Substitutions in a nanobody against a bacterial cupin

The target is a bacterial cupin, possibly a single domain of the protein: MAKKIDSPSKVECVGNKPKIIQEYIGLVNSQTTDLSIAQMDSPGGWSEPGQRPEFDEYTLVLNGRLKVETEDEIIYVNKGEAIITYSGEWVRYSTPEKDGAQYVAVCMPAFRPETAHRDDPAVL

The starting nanobody, numbered sequentially rather than by an antibody scheme, is: EVKLVESGGGLVQPGGSLRLSCAASGSISSLLLIGWYRQTPGKQRDLVADITRSGYTAYGDSVKGRFTISRDNTKNTVYLQMNSLKPEDTAVYYCYGRGRGLKEYWGQGTQVTVSS

The predicted pose of the binder on its target:
């Protein structure tokens, strides 16, 4: 039976500036464990600590530009582009330009704070 | 290990221009990104400009259109051309590099003062 999601749940975020995270599907809003889908609204100059997640993450950028750092690459993901980041690999997200970015992230399995494995917040 | 050394800072009048240089002791091509941050007393370091190994650039909003970052791999140097300088551009400018394996490198900084 189909399950309609009428509205998202706001999820806590980390980083140097307020970021809007709206979980539509996932553990908090729909009690879904197989994956999560959230829309992010990151302001200009936003950054967060790096992480080594226990989930794969599929990100589609809707507006602006997302900077994605890994141990060995730095990649800018523009409007209309996507990126896949893999479980166990280090990644750090930021939106250094004024317009920030709006993007959708799908995590498989569903995002949990304890599976993100973020670095010490002092490393922003 | 990479060492970054800034040069080219100084005193300049409003509306003037200045070019900063950042010389790298190791191969600049080993850095994934190299660029410039600046810091005024009592404030955190702010991005001024950076350039990736592939040549993609990003600029802080307050300098976009006035500053230009470029790199010269043959001289192992990154430049910041600063035009139309304003008093609010007064700061210590730091060269920053990000290498593989999460390594980060900072220069010692060079002072830029924009004043009548």
């Amino acid at each position: 039976m189909a399950k309609k999601i009428d509205s998202p749940s706001k999820v806590e975020c980390v980083g140097n500036k307020p970021k809007i995270i709206q979980e539509y599907i996932g553990l908090v809003n729909s009690q879904t464990t197989d994956l999560s889908i959230a829309q992010m609204d990151s302001p200009g100059g936003w950054s967060e600590p790096g992480q080594r997640p226990e989930f794969d993450e599929y990100t589609l950028v809707l507006n602006g530009r997302l900077k994605v750092e890994t141990e060995d690459e730095i990649i800018y993901v523009n409007k209309g582009e996507a990126i896949i980041t893999y479980s166990g690999e280090w990644v750090r997200y930021s939106t250094p330009e004024k317009d920030g970015a709006q993007y959708v992230a799908v995590c498989m399995p569903a995002f949990r704070p304890e599976t993100a494995h973020r670095d010490d917040p002092a490393v922003l | 290990e990479v060492k970054l050394v800034e040069s080219g800072g100084g005193l300049v009048q409003p509306g003037g221009s200045l070019r900063l240089s950042c010389a790298a002791s190791g191969s600049i091509s080993s850095l994934l990104l190299i660029g410039w941050y600046r810091q005024t007393p009592g404030k955190q370091r702010d991005l001024v400009a950076d350039i990736t190994r592939s040549g993609y650039t990003a600029y802080g909003d307050s300098v976009k259109g006035r500053f230009t970052i470029s790199r010269d791999n043959t001289k192992n140097t990154v430049y910041l051309q600063m035009n139309s300088l304003k008093p609010e551009d007064t700061a210590v400018y730091y060269c920053y590099g990000r290498g593989r394996g999460l390594k980060e490198y900072w220069g010692q900084g060079t002072q830029v003062t924009v004043s009548s």

Every structure here is a computer model, and every statement about binding is a prediction drawn from the modeled interface, not a measurement.

Is predicted binding gained or reduced with R100F? Neither; it is about the same. In the starting design, our first template, R100 of CDR3 forms a salt bridge with the target's D72 and a hydrogen bond to its backbone. Phenylalanine can make neither and simply rests against D72, which suggests that those bonds contribute little overall. The template keeps its arginine.

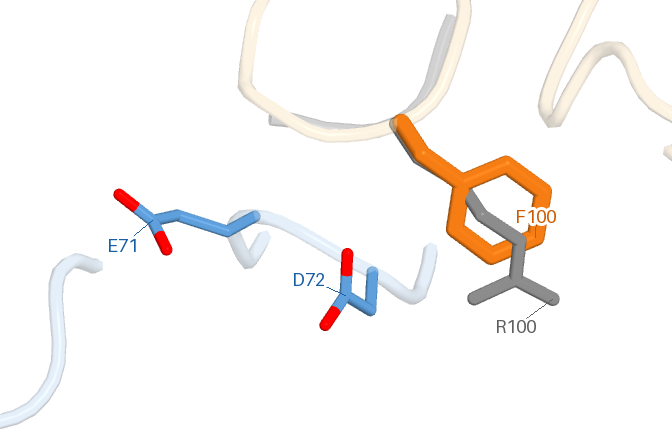
R100F near the target's E71 and D72, with the old side chain gray, the new one orange and target residues blue. Throughout, dashed lines are the polar contacts of just the one model drawn; the text follows the consensus of the predictions, so the two can differ.

If the template acquires R98L, which way does binding move? Downward, the model predicts. R98, also in CDR3, forms a salt bridge with the target's E69, hydrogen-bonds to the backbone of T70 and E71, and lies against I74. Leucine offers neither charge nor side-chain hydrogen bonds, and the mutant cannot be placed reliably on the target. Arginine seems to suit this acidic stretch despite the target's like-charged R92 nearby, and it stays.

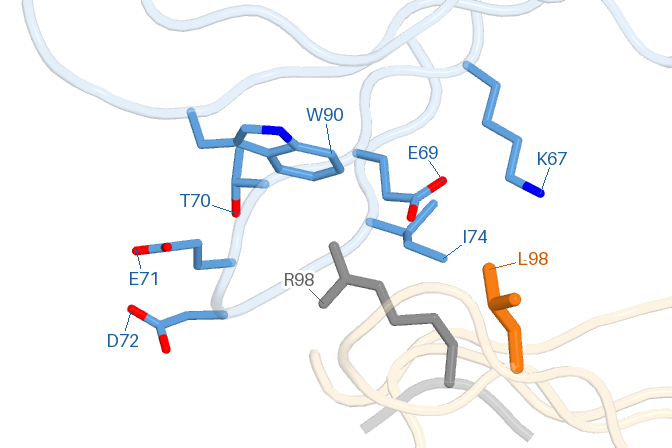
R98L with the target's K67, E69 to D72, I74 and W90.

Is predicted binding enhanced by L32V? No, it is essentially unaltered. L32 in CDR1 lies against the target's D72, E73 and I74, and the shorter valine reaches all three. The binder's R53 gains a hydrogen bond to the target's D72 backbone and its R98 fits against E69, without net benefit. Either aliphatic side chain appears adequate, and leucine remains.

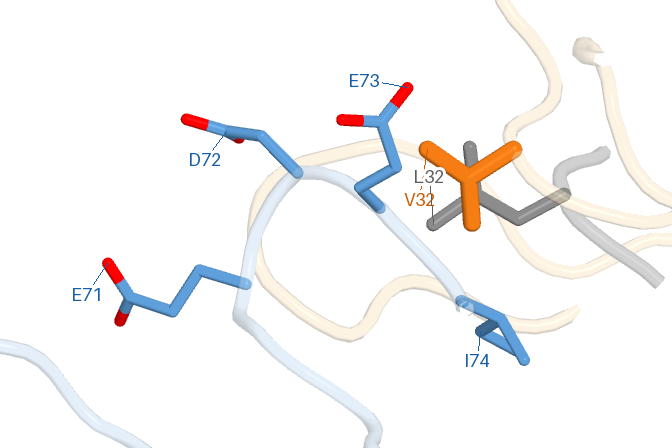
L32V beside target residues E71 to I74.

Does R98Y raise or lower predicted binding? It lowers it. Tyrosine is large and can donate a hydrogen bond, but it cannot replace the salt bridge to the target's E69 and is poorly shaped to reach both backbone partners, T70 and E71. As with leucine, no dependable binding arrangement emerges. The likely requirement is arginine's charged, multiply bonding tip, so R98 is retained.

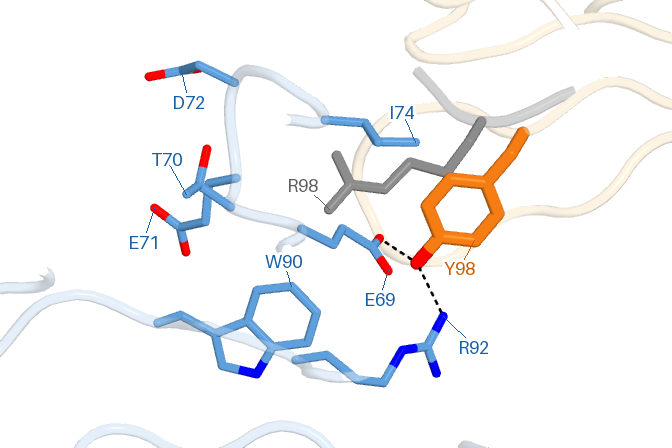
R98Y with the target's E69 to D72, I74, W90 and R92.

Suppose the template takes on Y59N: where does predicted binding go? Sharply upward. Y59 in CDR2 only grazes the target's E97, and asparagine makes similarly faint contact with P96 and E97. The real difference appears at the binder's framework residue D61, which gains a salt bridge with the target's K17, contact with G44 and a backbone-to-backbone hydrogen bond with P96. Replacing the bulky ring may let this part of the nanobody settle against the target's loops. This mutant becomes the template.

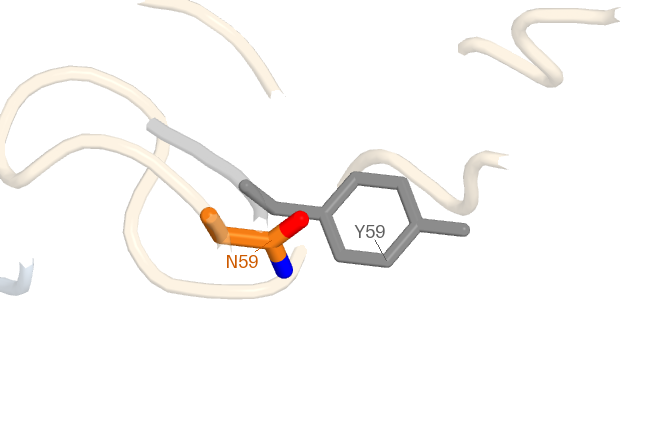
Y59N, with no target residue close enough to be drawn.

Does the model expect R100K to enhance binding? No, it expects little change. In the current template R100 touches the target's D72 and forms a salt bridge with it. Lysine keeps the contact but, although positive, loses the bridge. Together with the phenylalanine result, this suggests that the charge pair is dispensable. The template is unchanged.

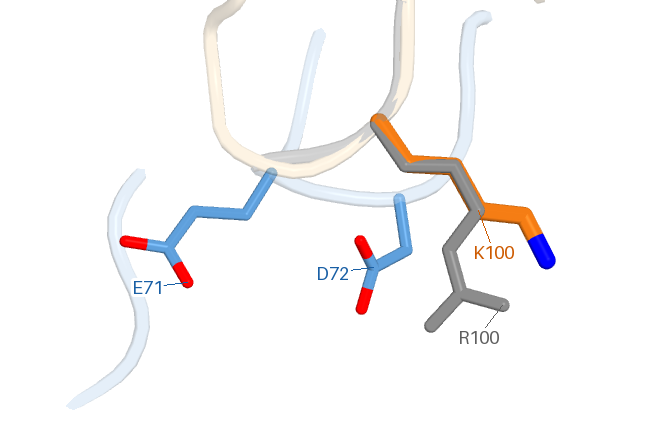
R100K near the target's E71 and D72.

Is predicted binding gained or reduced with L33W and R100Y together? Greatly reduced. L33 in CDR1 normally meets the target's I74, a natural hydrophobic pairing, while R100 pairs with D72. The double mutant has no trustworthy modeled position. Since position 100 has already accepted a ring, crowding by tryptophan is the likelier cause, but neither substitution is tested alone. Both are dropped.

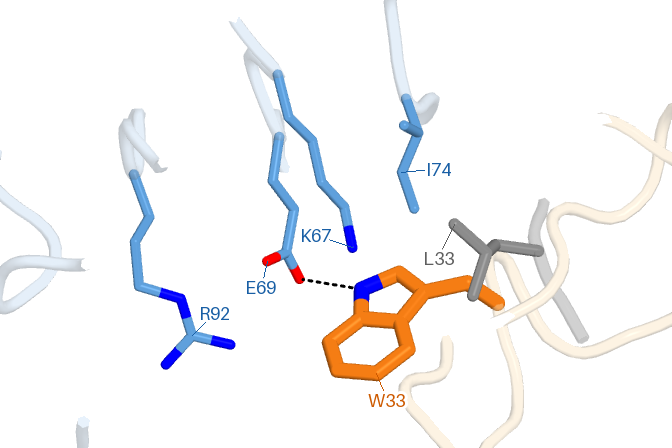
L33W with the target's K67, E69, I74 and R92.

Were the template to acquire T52F, which way would binding move? Far downward, by prediction. The binder's T52, a compact CDR2 residue, sits against Y76 on a target strand. Phenylalanine might seem a good partner for that tyrosine, yet the model finds no convincing way to seat the mutant. A rigid ring probably needs more room than this site offers, and threonine stays.

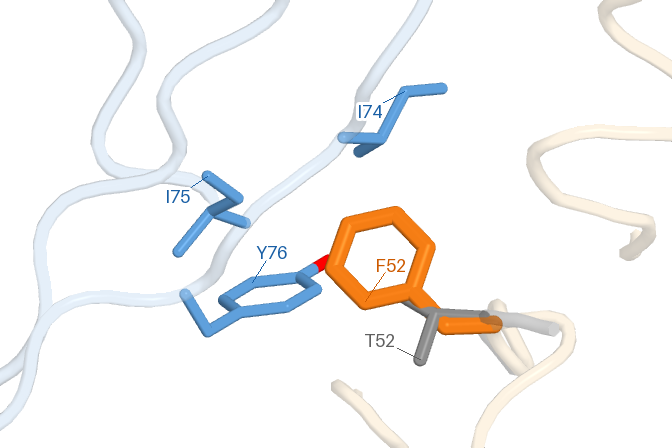
T52F, laid onto the earlier design's pose, with the target's I74, I75 and Y76.

Is predicted binding enhanced by combining D50E with L102Y? No, it is diminished. D50 in CDR2 forms a salt bridge with the target's K67 and a hydrogen bond with Y76; glutamate preserves both and fits more closely against the two residues. In CDR3, tyrosine retains L102's contacts with the target's E71 and W90 and adds a hydrogen bond to the target's R52. These contacts do not explain the decline, and this mutant alone cannot separate the two substitutions. It is set aside.

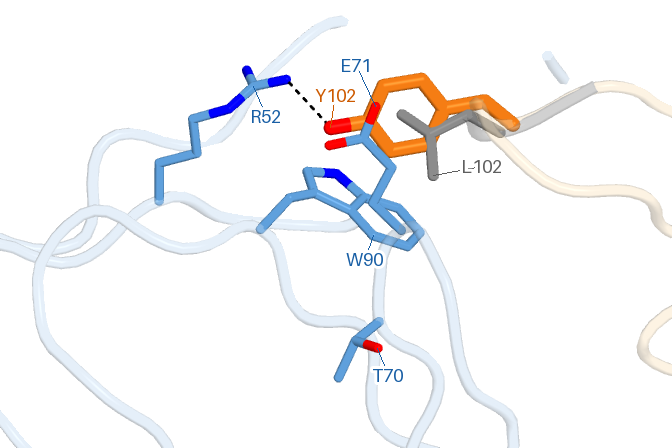
L102Y with the target's R52, T70, E71 and W90.

Does L32F strengthen or weaken predicted binding? It weakens it severely. Leucine and valine both fit against the target's D72, E73 and I74, whereas phenylalanine leaves the model unsure where the nanobody sits. The position seems to tolerate a smaller side chain but not a broad aromatic one. Leucine is kept.

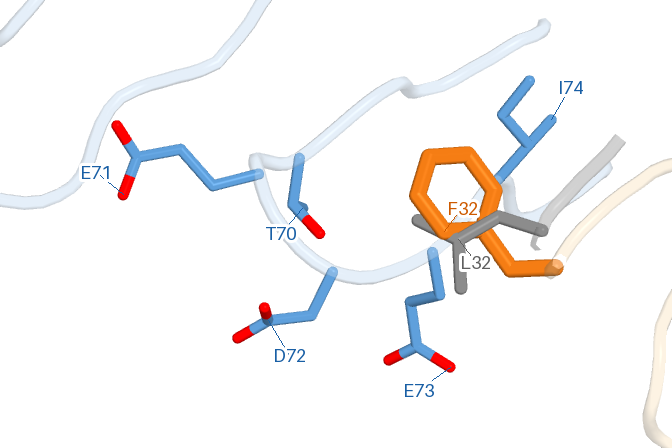
L32F beside target residues T70 to I74.

If the template receives A58G, where does predicted binding head? Downward. The methyl group of A58 in CDR2 nestles against the target's Y76 and E97, and glycine hardly reaches either. Losing that small, close contact, perhaps along with some backbone rigidity, would account for the decline. Alanine remains.

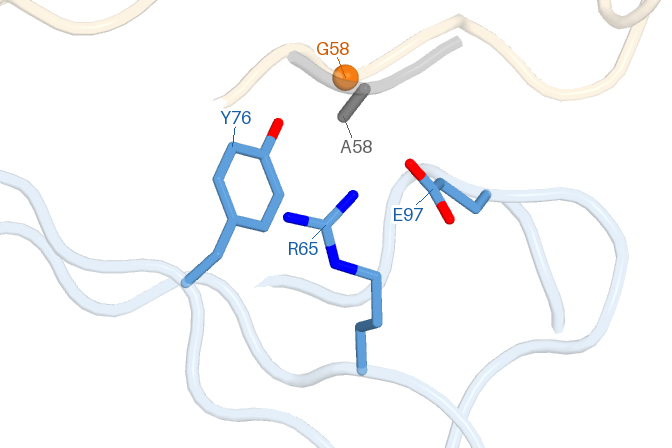
A58G with the target's R65, Y76 and E97.

Does Y96N enhance predicted binding? No, it diminishes it. The binder's Y96, at the base of CDR3, only brushes the target's R92, and asparagine makes no consistent target contact. The effects spread, however: the binder's L32 loses the target's E73 and I74, and its R98 also loses I74, although its T52 now reaches that residue. The tyrosine may help hold the binding loops in place, and it stays.

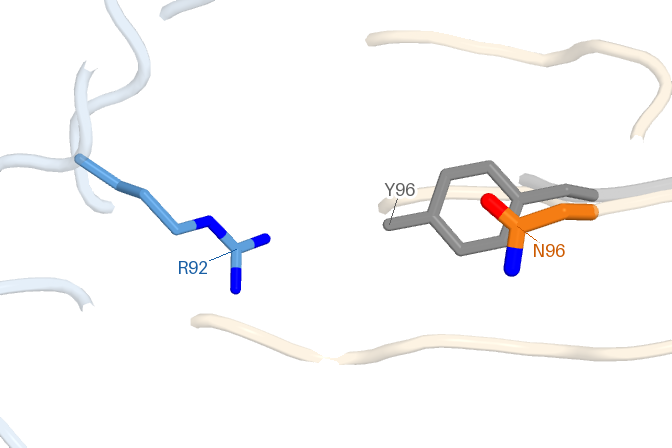
Y96N with the target's R92.

Is predicted binding gained or reduced with D50E alone? Gained. Glutamate keeps the salt bridge to the target's K67 and the hydrogen bond to Y76, and its extra methylene apparently lets it lie snugly against both. Because the earlier pairing with L102Y lost ground on this same template, L102Y now looks responsible for that loss, despite its added hydrogen bond. D50E joins Y59N in the template.

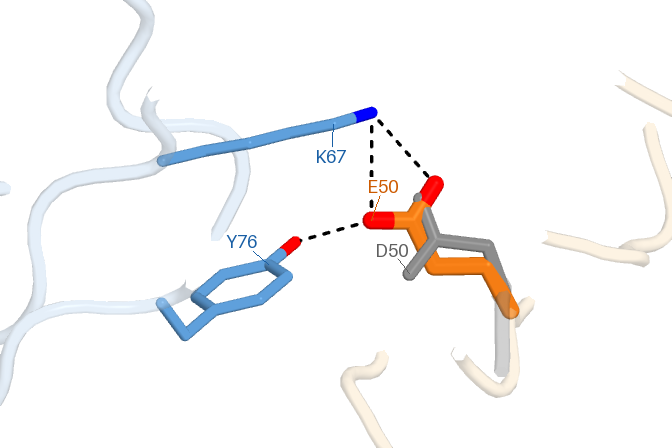
D50E with the target's K67 and Y76.

Imagine the template with Y56Q and A58K: which way does predicted binding move? Downward. Y56 in CDR2 lies against the target's R65 and Y76 and hydrogen-bonds to N78; glutamine keeps only Y76, also bonding to its backbone. Lysine at 58 touches the target's Y76 and P96 and forms a salt bridge with E97.

The nanobody shifts, though. Its T52 reaches the target's I74 and its R53 bonds to the D72 backbone, but its R98 moves near the like-charged R92, its L47 leaves P96, and its D61 loses K17 and G44. That rearrangement may outweigh the new bonds, though neither substitution can be singled out. Neither is kept.

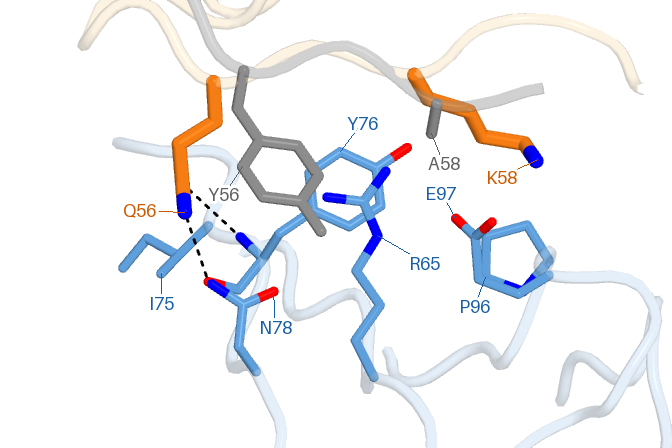
Y56Q and A58K with the target's R65, Y76, N78, P96 and E97.

Is predicted binding enhanced by L33A together with R98G? No, it is greatly diminished, and the modeled placement becomes unreliable. Both original side chains touch the target's I74, and R98 also supplies the bonds to E69, T70 and E71. Trimming them presumably strips this patch of its main partners. The loss agrees with the other R98 mutants, while the share due to L33A is unknown. The template stands.

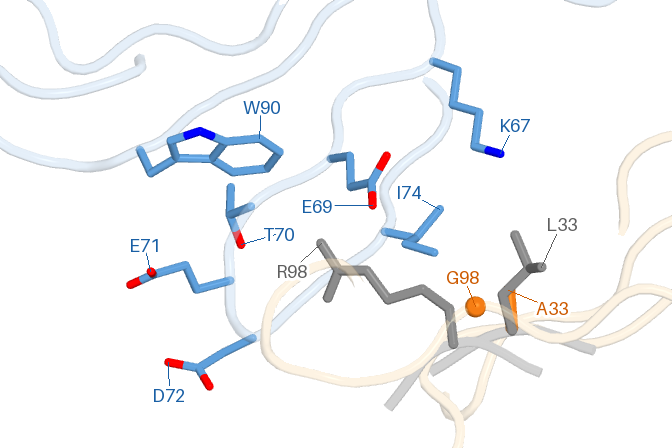
L33A and R98G with the target's K67, E69 to D72, I74 and W90.

Is predicted binding gained or reduced with T52I and Y56S? Gained. Where the binder's T52 meets only the target's Y76, isoleucine spans I74 and Y76, plausibly adding hydrophobic contact without the bulk of phenylalanine's ring. Serine at 56 still touches Y76 but gives up R65 and the hydrogen bond to N78, and the binder's L47 loses the target's P96. The credit belongs to the pair, since neither is tested alone, and both enter the template.

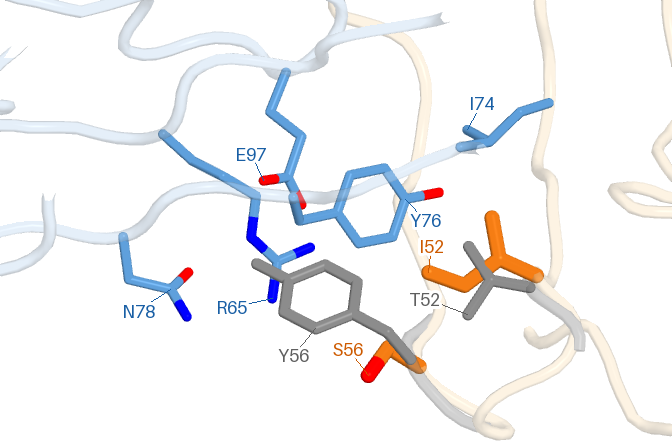
T52I and Y56S with the target's R65, I74, Y76, N78 and E97.

If the template acquires A58T, which direction does predicted binding take? Downward. Alanine fits against the target's Y76 and E97. Threonine hydrogen-bonds to R65 and Y76 and touches P96 and E97, but the binder's E50 loses its close fit against Y76. The larger side chain may disturb its neighbors by more than its new bonds repay, so alanine stays.

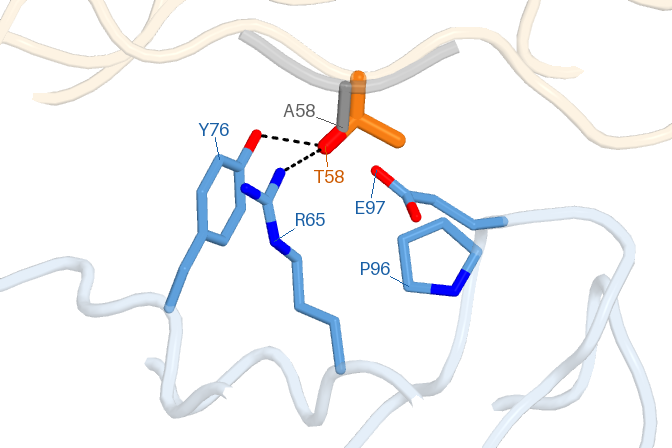
A58T with the target's R65, Y76, P96 and E97.

The best design carries D50E, T52I, Y56S and Y59N. It is predicted to bind far better than the starting nanobody, with a confidently modeled interface, and its sequence is: EVKLVESGGGLVQPGGSLRLSCAASGSISSLLLIGWYRQTPGKQRDLVAEIIRSGSTANGDSVKGRFTISRDNTKNTVYLQMNSLKPEDTAVYYCYGRGRGLKEYWGQGTQVTVSS

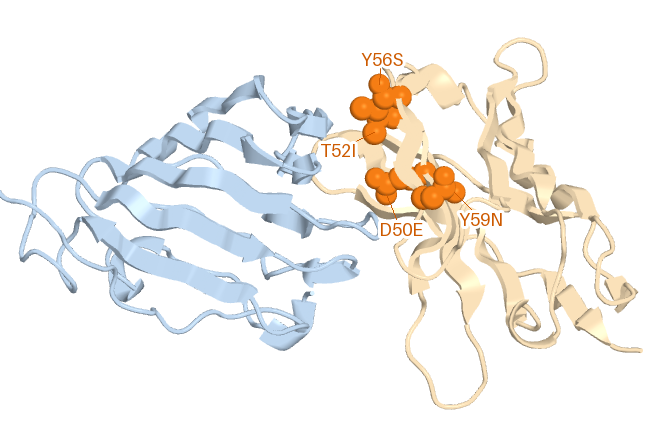
The whole final complex, with the target pale blue, the binder pale orange and the side chains that differ from the start as orange spheres.

What does this target want from a binder? Along its acidic stretch from E69 to E73 and the adjoining I74, the predictions favor arginine at binder position 98, a modest aliphatic residue at 32, and keeping leucine at 33. They favor leucine over tyrosine at 102, against the target's E71 and W90, and keeping the binder's Y96 as apparent support. Position 100 is more forgiving, accepting arginine, lysine or phenylalanine.

Around the target's K67 and Y76, the predictions favor glutamate at binder position 50, isoleucine at 52 paired with serine at 56, and alanine at 58. The largest predicted gain comes from asparagine at 59, which seems to let the binder's D61 engage the target's K17, G44 and P96. They disfavor replacing R98, placing phenylalanine at 32 or 52 and probably tryptophan at 33, and either shrinking or enlarging A58. Here, an extra hydrogen bond or salt bridge appears to count for less than preserving the fit of the surrounding residues.